Scientist: The target is the small oxygenase component of the p-cumate 2,3-dioxygenase system: MTTQAITERLLLRLEAEEFLVEEAAILDEWRMDDWLALFTEDCRYVVPSTDKPDGDPATDLTLVDDDHERLYWRVHRLKSRHAHREFPSSRTRRQISNVRILAADDDGFTATCTVVVYRYRHGQQDHFVGKYVHELVRTPDGLRIKGRRAELDLERLSPNGAISMVF

The starting minibinder is: SRKQIKMLMYIINRILDRLELLLDMVETGLDTEDPKVKSIIAELEAAIDEYEDYFSYLFEQNEAAKAAEAAQ

Predicted structure:
Amino acid sequence: MTTQAITERLLLRLEAEEFLVEEAAILDEWRMDDWLALFTEDCRYVVPSTDKPDGDPATDLTLVDDDHERLYWRVHRLKSRHAHREFPSSRTRRQISNVRILAADDDGFTATCTVVVYRYRHGQQDHFVGKYVHELVRTPDGLRIKGRRAELDLERLSPNGAISMVF
Amino acid sequence: SRKQIKMLMYIINRILDRLELLLDMVETGLDTEDPKVKSIIAELEAAIDEYEDYFSYLFEQNEAAKAAEAAQ
Repeated sequence: MTTQAITERLLLRLEAEEFLVEEAAILDEWRMDDWLALFTEDCRYVVPSTDKPDGDPATDLTLVDDDHERLYWRVHRLKSRHAHREFPSSRTRRQISNVRILAADDDGFTATCTVVVYRYRHGQQDHFVGKYVHELVRTPDGLRIKGRRAELDLERLSPNGAISMVF
Repeated sequence: SRKQIKMLMYIINRILDRLELLLDMVETGLDTEDPKVKSIIAELEAAIDEYEDYFSYLFEQNEAAKAAEAAQ
């Protein structure tokens, strides 16, 4: 393996990590318009159901499965709640780690990471552990999200957890 | 079981998510004839059906367990 090949691999992982850390900051700062602007027009944002048990008939629906239009309305909802203070917003802190490149080509790459979201809401403190999968494409304006998948450990999901923040 | 309760909570979160999107669209001024509103209503109905199916599945599992225990 050449020095150039090793360097290119390391730079790609660093590029992915910088994007993921900045996205986490945008979300923790509740910059919803900036977050929506990270997505391509043909994007998909998915928070899947947990793996269903064998023989369980009921659970093919995802928690979130948005195209760009649905994502616009999700952001609109979150901005309305945050700005009008009709419901307490979550205070969050995202920790990004274990960044890996799954696939790459000239047009972009797919990265995974571990995420822990620490949340404080209604005097309660909890956390979500999960995995992001980002399909990122290169554009003249930088990296953009064509696909975002948030695979959650549901052991800590409360009845209102999913609707009070982005995962 | 705790795992089953977590699954019910996940399904409930799906219902609440769609309901809150619907309410936001209506509050913004879209009506029930808007295709986006109709789409959310259909998803909400499907999510409610999933809840009912899962609850029925859990009920059947509990009845089978009671029957097996009584046969001892």

Colleague: Every structure and binding outcome here is a prediction from modelled complexes, not a measurement.

Scientist: What does L16Q do in the binder's first helix?

Colleague: Computed binding goes down. Neither this variant nor the starting design has a reliably placed complex, so contacts can't explain the drop. The start remains the baseline.

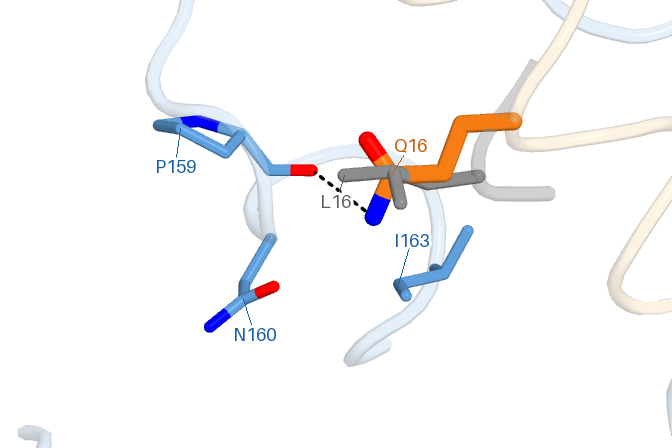
L16Q, with the old side chain in gray, the new one in orange, and target Pro159, Asn160 and Ile163 in blue. Throughout, dashed lines are the polar contacts of just the one model drawn; the text goes by what most predictions agree on, which may be fewer bonds.

Scientist: And N13A, in the same helix?

Colleague: Computed binding goes up, making this the baseline. The binder now settles into a defined position, with Ala13 against target Pro159. Alanine favors helices and offers a small nonpolar surface to the proline ring, either of which may help.

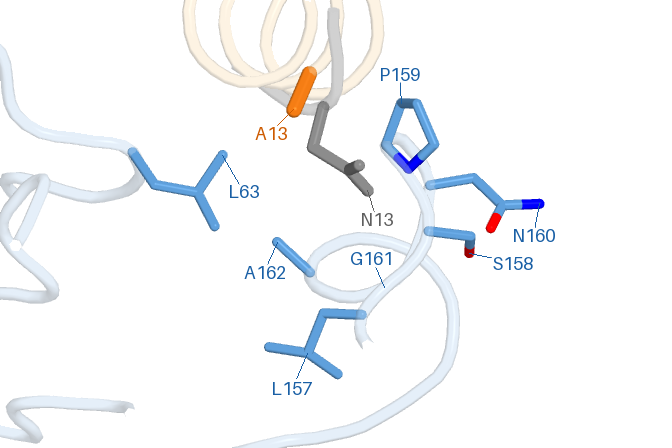
N13A beside the target loop around Pro159.

Scientist: What about M9R/T28Q?

Colleague: The pair sends computed binding down and is dropped. Binder Met9 lies against target Pro159, and binder Thr28 against target Trp73; with the substitutions, the placement becomes uncertain. Long polar side chains may suit those rings poorly, but either substitution could be responsible.

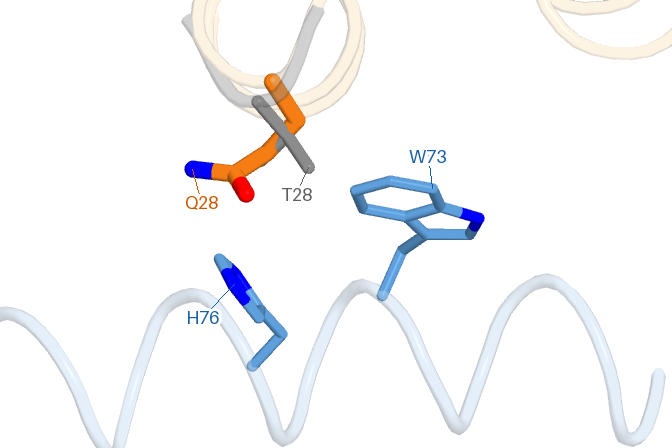
T28Q near target Trp73 and His76.

Scientist: How does K36V fare, in the second helix?

Colleague: Computed binding rises, and we keep it. Lys36 touches target Glu69 and Trp73, forming a salt bridge with the glutamate, whereas Val36 only rests against Glu69. Binder Asp17 also loses its bonds to target Arg77, and binder Leu21 its contact with target Trp73. Those losses don't explain a gain, though they show that a salt bridge can be dispensable.

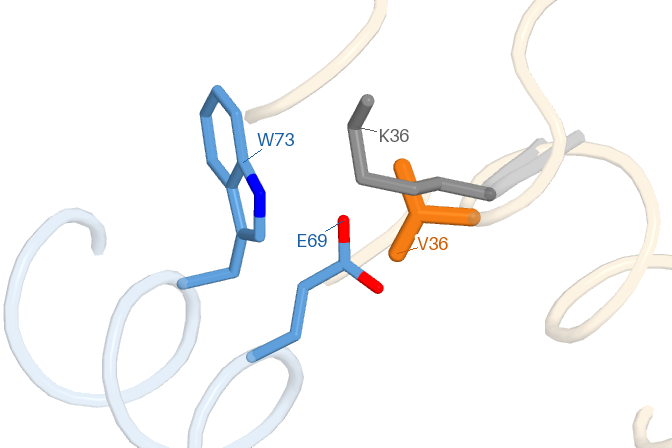
K36V with target Glu69 and Trp73.

Scientist: Back in the first helix, D17N/R18Q?

Colleague: Computed binding falls sharply, so the baseline stands. Binder Asp17 forms a salt bridge with target Arg74 and touches Ile163, while binder Arg18 hydrogen-bonds to the backbone of target Leu63. With neutral amides at both positions, the complex is no longer well defined. This round can't separate their effects.

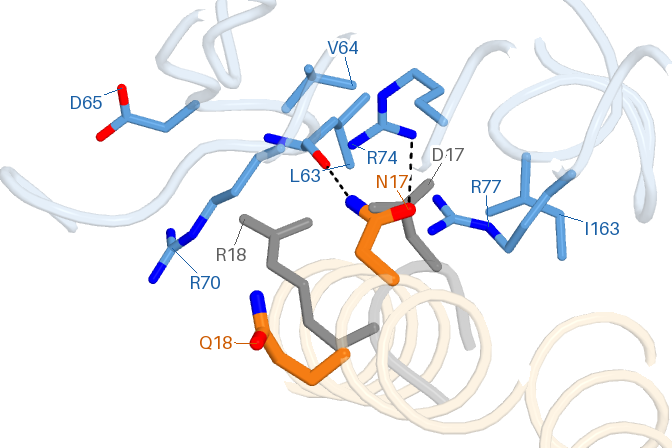
D17N/R18Q among target Leu63, Arg70, Arg74 and Ile163.

Scientist: What happens with L21V?

Colleague: It brings a large drop in computed binding and is discarded. Leu21 nestles against target Arg70 and Arg74, whose long stems offer nonpolar surface, but the valine variant has no dependable placement. Valine is shorter and branches near the backbone, so it probably reaches less far and suits the helix less well.

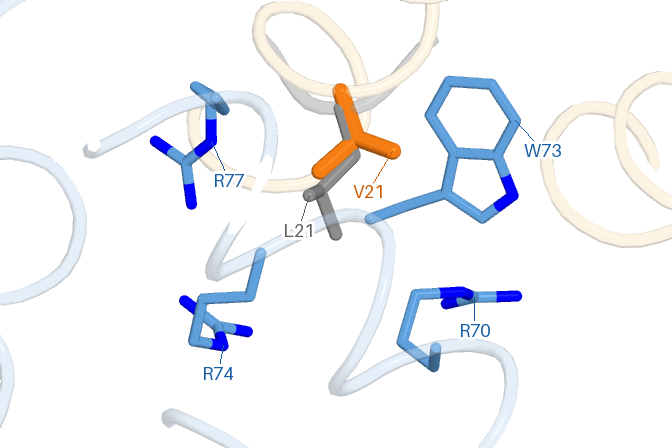
L21V facing target Arg70, Trp73, Arg74 and Arg77.

Scientist: And Y57W, farther along the second helix?

Colleague: Computed binding is essentially unchanged, and we keep tyrosine. Neither ring makes a consistent target contact here. Binder Tyr10 picks up a contact with target Leu63, without evident benefit.

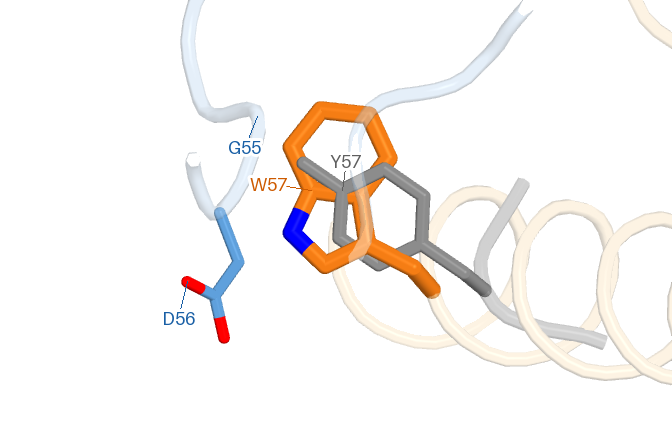
Y57W near target Gly55 and Asp56.

Scientist: What does M25A do?

Colleague: Computed binding goes down steeply, so methionine stays. Met25 lies against target Trp73, and with alanine the binder's position is unresolved. Methionine's flexible, sulfur-containing chain fits aromatic rings well, and a lone methyl group probably can't cover that surface.

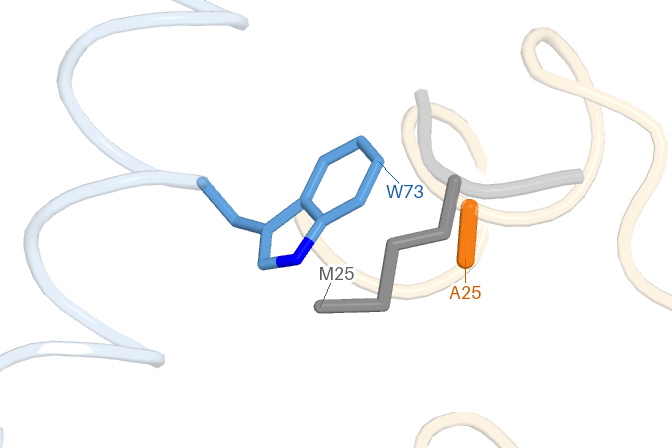
M25A near target Trp73, with the variant overlaid on the earlier design's pose.

Scientist: How about R14N/D17G?

Colleague: Down goes computed binding, by a wide margin, and neither is kept. Binder Arg14 touches target Thr62 and Leu63 and hydrogen-bonds to the Thr62 backbone; the variant has no reliable placement. Asparagine may be too short for that bond, while glycine removes Asp17's charge for pairing with target Arg74 and can loosen a helix. Either could matter.

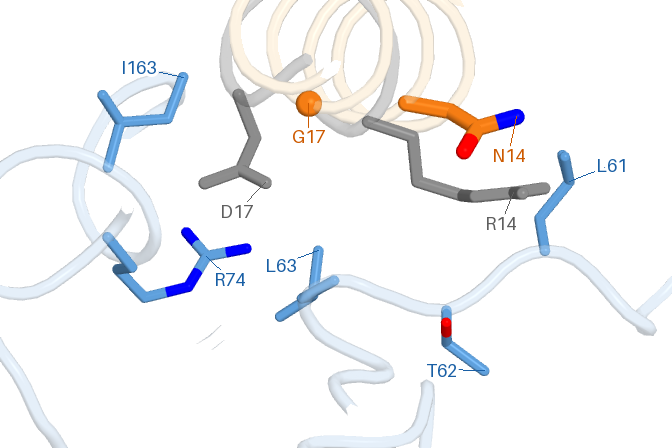
R14N/D17G with target Thr62, Leu63, Arg74 and Ile163.

Scientist: And R18A on its own?

Colleague: Computed binding drops heavily, leaving the baseline as it is. Arg18 sits near target Arg70 and Arg74, so removing its charge might relieve repulsion, yet the complex becomes uncertain. Its hydrogen bond to the target's Leu63 backbone, which alanine's side chain can't make, plausibly outweighs that repulsion.

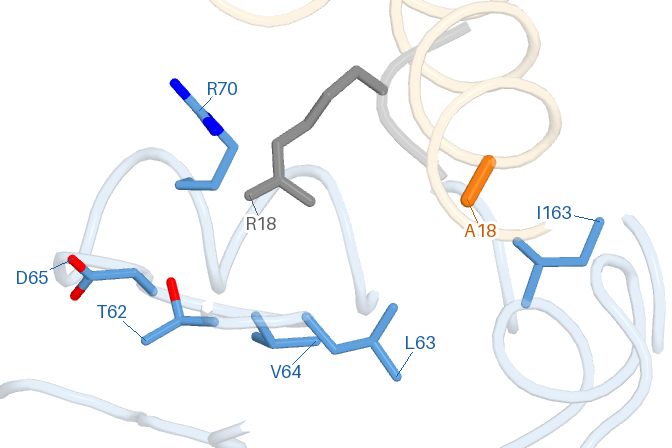
R18A near target Leu63 and Arg70, with the variant superimposed on the earlier design's pose.

Scientist: What comes of Y10L/A13N?

Colleague: Computed binding holds about level, so neither is adopted. Binder Tyr10 touches target Ser49, Asp51 and Leu154 and hydrogen-bonds to the Leu154 backbone; leucine retains only the Leu154 packing. Binder Asn13 adds target Leu157 and Ala162 to alanine's Pro159 contact and hydrogen-bonds to that loop's backbone. Gains and losses may cancel. Asparagine can evidently fit here, so alanine's earlier advantage may depend on context.

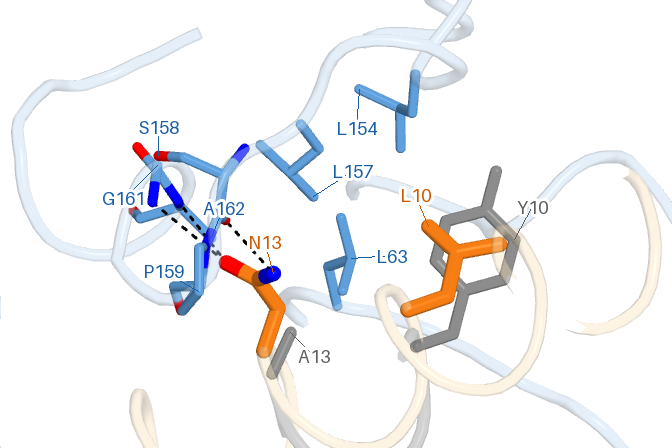
Y10L/A13N with target Leu154, Leu157, Pro159 and Ala162.

Scientist: What about R18M/D24N?

Colleague: Computed binding sinks a long way, and the pair is set aside. Binder Asp24 hydrogen-bonds to target His76 and touches Arg77, while the variant lacks a settled position. Methionine has length but can't donate Arg18's hydrogen bond to target Leu63. That fits the R18A result, though D24N may contribute.

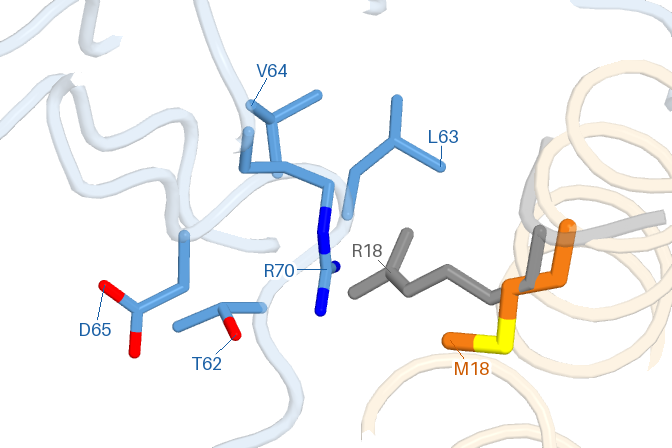
R18M near target Leu63 and Arg70, with the variant laid over the earlier design's pose.

Scientist: And R14K/E50L, one in each helix?

Colleague: Together they raise computed binding and become the baseline. Lys14 preserves the hydrogen bond to the target's Thr62 backbone, with its stem now against Leu61 and Thr62. Glu50 only grazes target Leu61, whereas Leu50 rests on target Ala58, a nonpolar match. Binder Asp17 also regains its bonds to target Arg77, and binder Glu20 forms a salt bridge with target Arg81. Neither substitution can be credited alone.

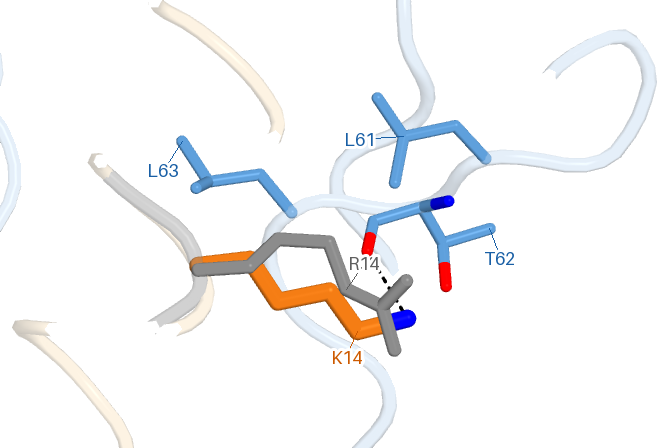
R14K beside target Leu61, Thr62 and Leu63.

Scientist: What does K6R/E20D/L21M/D24F do?

Colleague: Computed binding goes up, and all four are carried forward. Binder Lys6 simply touches target Glu155, whereas Arg6 forms salt bridges with both Glu155 and Asp51. Binder Asp20 pairs with target Arg77 as well as Arg81, Glu20's partner. Binder Met21 keeps leucine's contacts with target Trp73, Arg74 and Arg77, consistent with a need for reach there.

Binder Phe24 gives up aspartate's hydrogen bond to target His76 but spreads across Trp73, His76, Arg77 and Ser80. Better charge pairing and broader aromatic packing are both plausible causes, but no substitution is isolated.

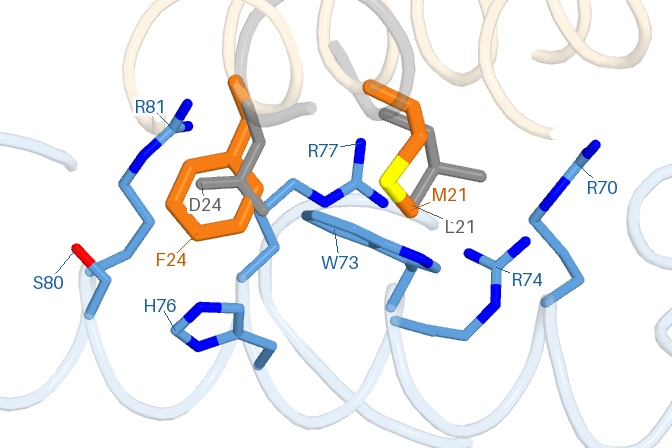
L21M/D24F against target Trp73, Arg74, His76, Arg77 and Ser80.

Scientist: And A67E, near the binder's C-terminus?

Colleague: Computed binding hardly moves, so alanine stays. Neither side chain has a lasting target contact, which probably leaves the added charge without a partner there.

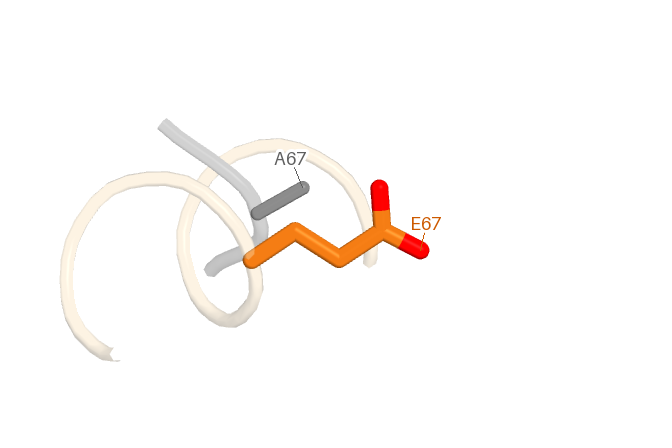
A67E, with no target residue close enough to be drawn.

Scientist: How does E43D fare?

Colleague: There is no real change in computed binding, and the baseline keeps glutamate. Both acids form a salt bridge with target Arg70, whose flexibility may accommodate either length. Binder Ala13 also gains a contact with target Leu157.

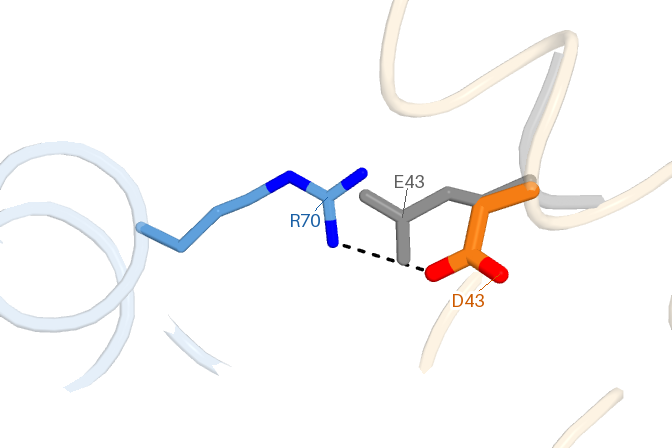
E43D with target Arg70.

Scientist: What about K3R, at the start of the first helix?

Colleague: Computed binding stays much the same, so it isn't retained. Lys3 just brushes target Pro53, while Arg3 lies against it and forms a salt bridge with target Asp56. Such a bridge at the interface's edge may gain little in competition with water.

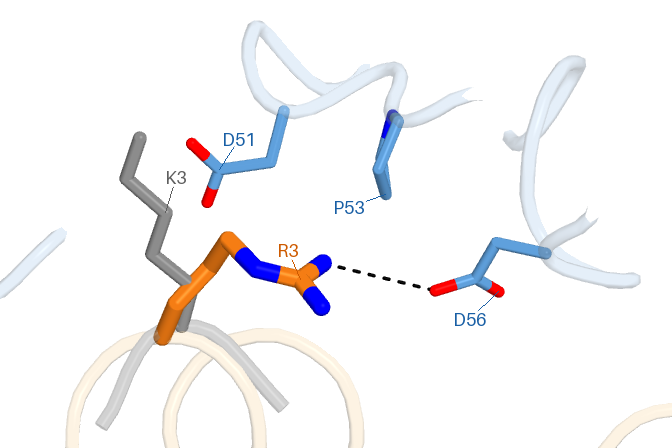
K3R near target Asp51, Pro53 and Asp56.

Scientist: And M7T/I40T?

Colleague: Computed binding is again about even, and the baseline stands. Binder Met7 contacts target Asp51, Pro53, Ala58 and Leu61, while the shorter threonine only skims that patch. Binder Thr40 replaces isoleucine's packing against target Arg70 with a hydrogen bond, and binder Ser39 loses its own bond to that arginine. These positions may be tolerant, or the effects may offset.

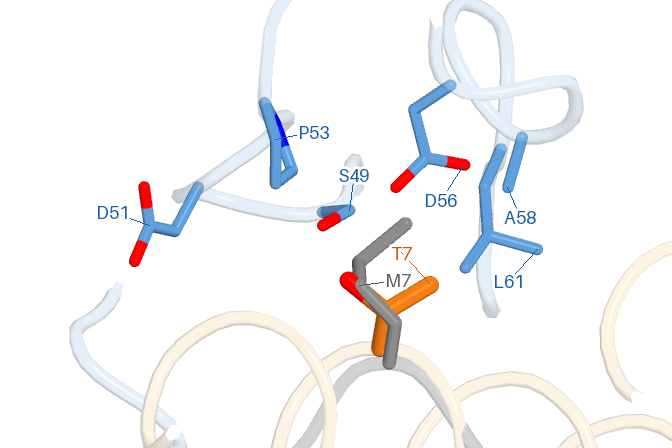
M7T with target Asp51, Pro53, Ala58 and Leu61.

Scientist: Which design comes out best overall?

Colleague: The one carrying K6R/N13A/R14K/E20D/L21M/D24F/K36V/E50L. Its computed binding is far above the start's, and its interface is confidently predicted. The sequence is: SRKQIRMLMYIIAKILDRLDMLLFMVETGLDTEDPVVKSIIAELEAAIDLYEDYFSYLFEQNEAAKAAEAAQ

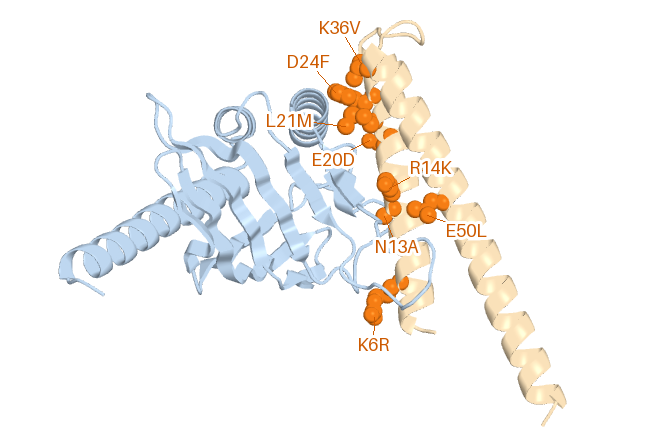
The whole final complex, with the target in pale blue, the binder in pale orange, and side chains that differ from the start as orange spheres.

Scientist: So what does this target want from a binder?

Colleague: The predictions favor an interface carried mainly by the binder's first helix. The clearest evidence is for arginine at 18, bonding to the target's Leu63 backbone, and long nonpolar side chains at 21 and 25, around target Trp73 and the neighboring arginines. Alanine at 13 is favored against target Pro159, as is valine at 36 in the second helix beside target Glu69.

Combined substitutions give less certain support to acids at 17 and 20 facing target Arg74, Arg77 and Arg81, and arginine at 6 facing target Asp51 and Glu155. The same goes for a long hydrogen-bond donor at 14, phenylalanine at 24 and leucine at 50.

The predictions argue against trimming Arg18 or Met25, placing valine at 21 or glutamine at 16, and probably against neutralizing 17. Extra charge or bulk at the edges, as at 3, 57 and 67, brings no clear predicted gain.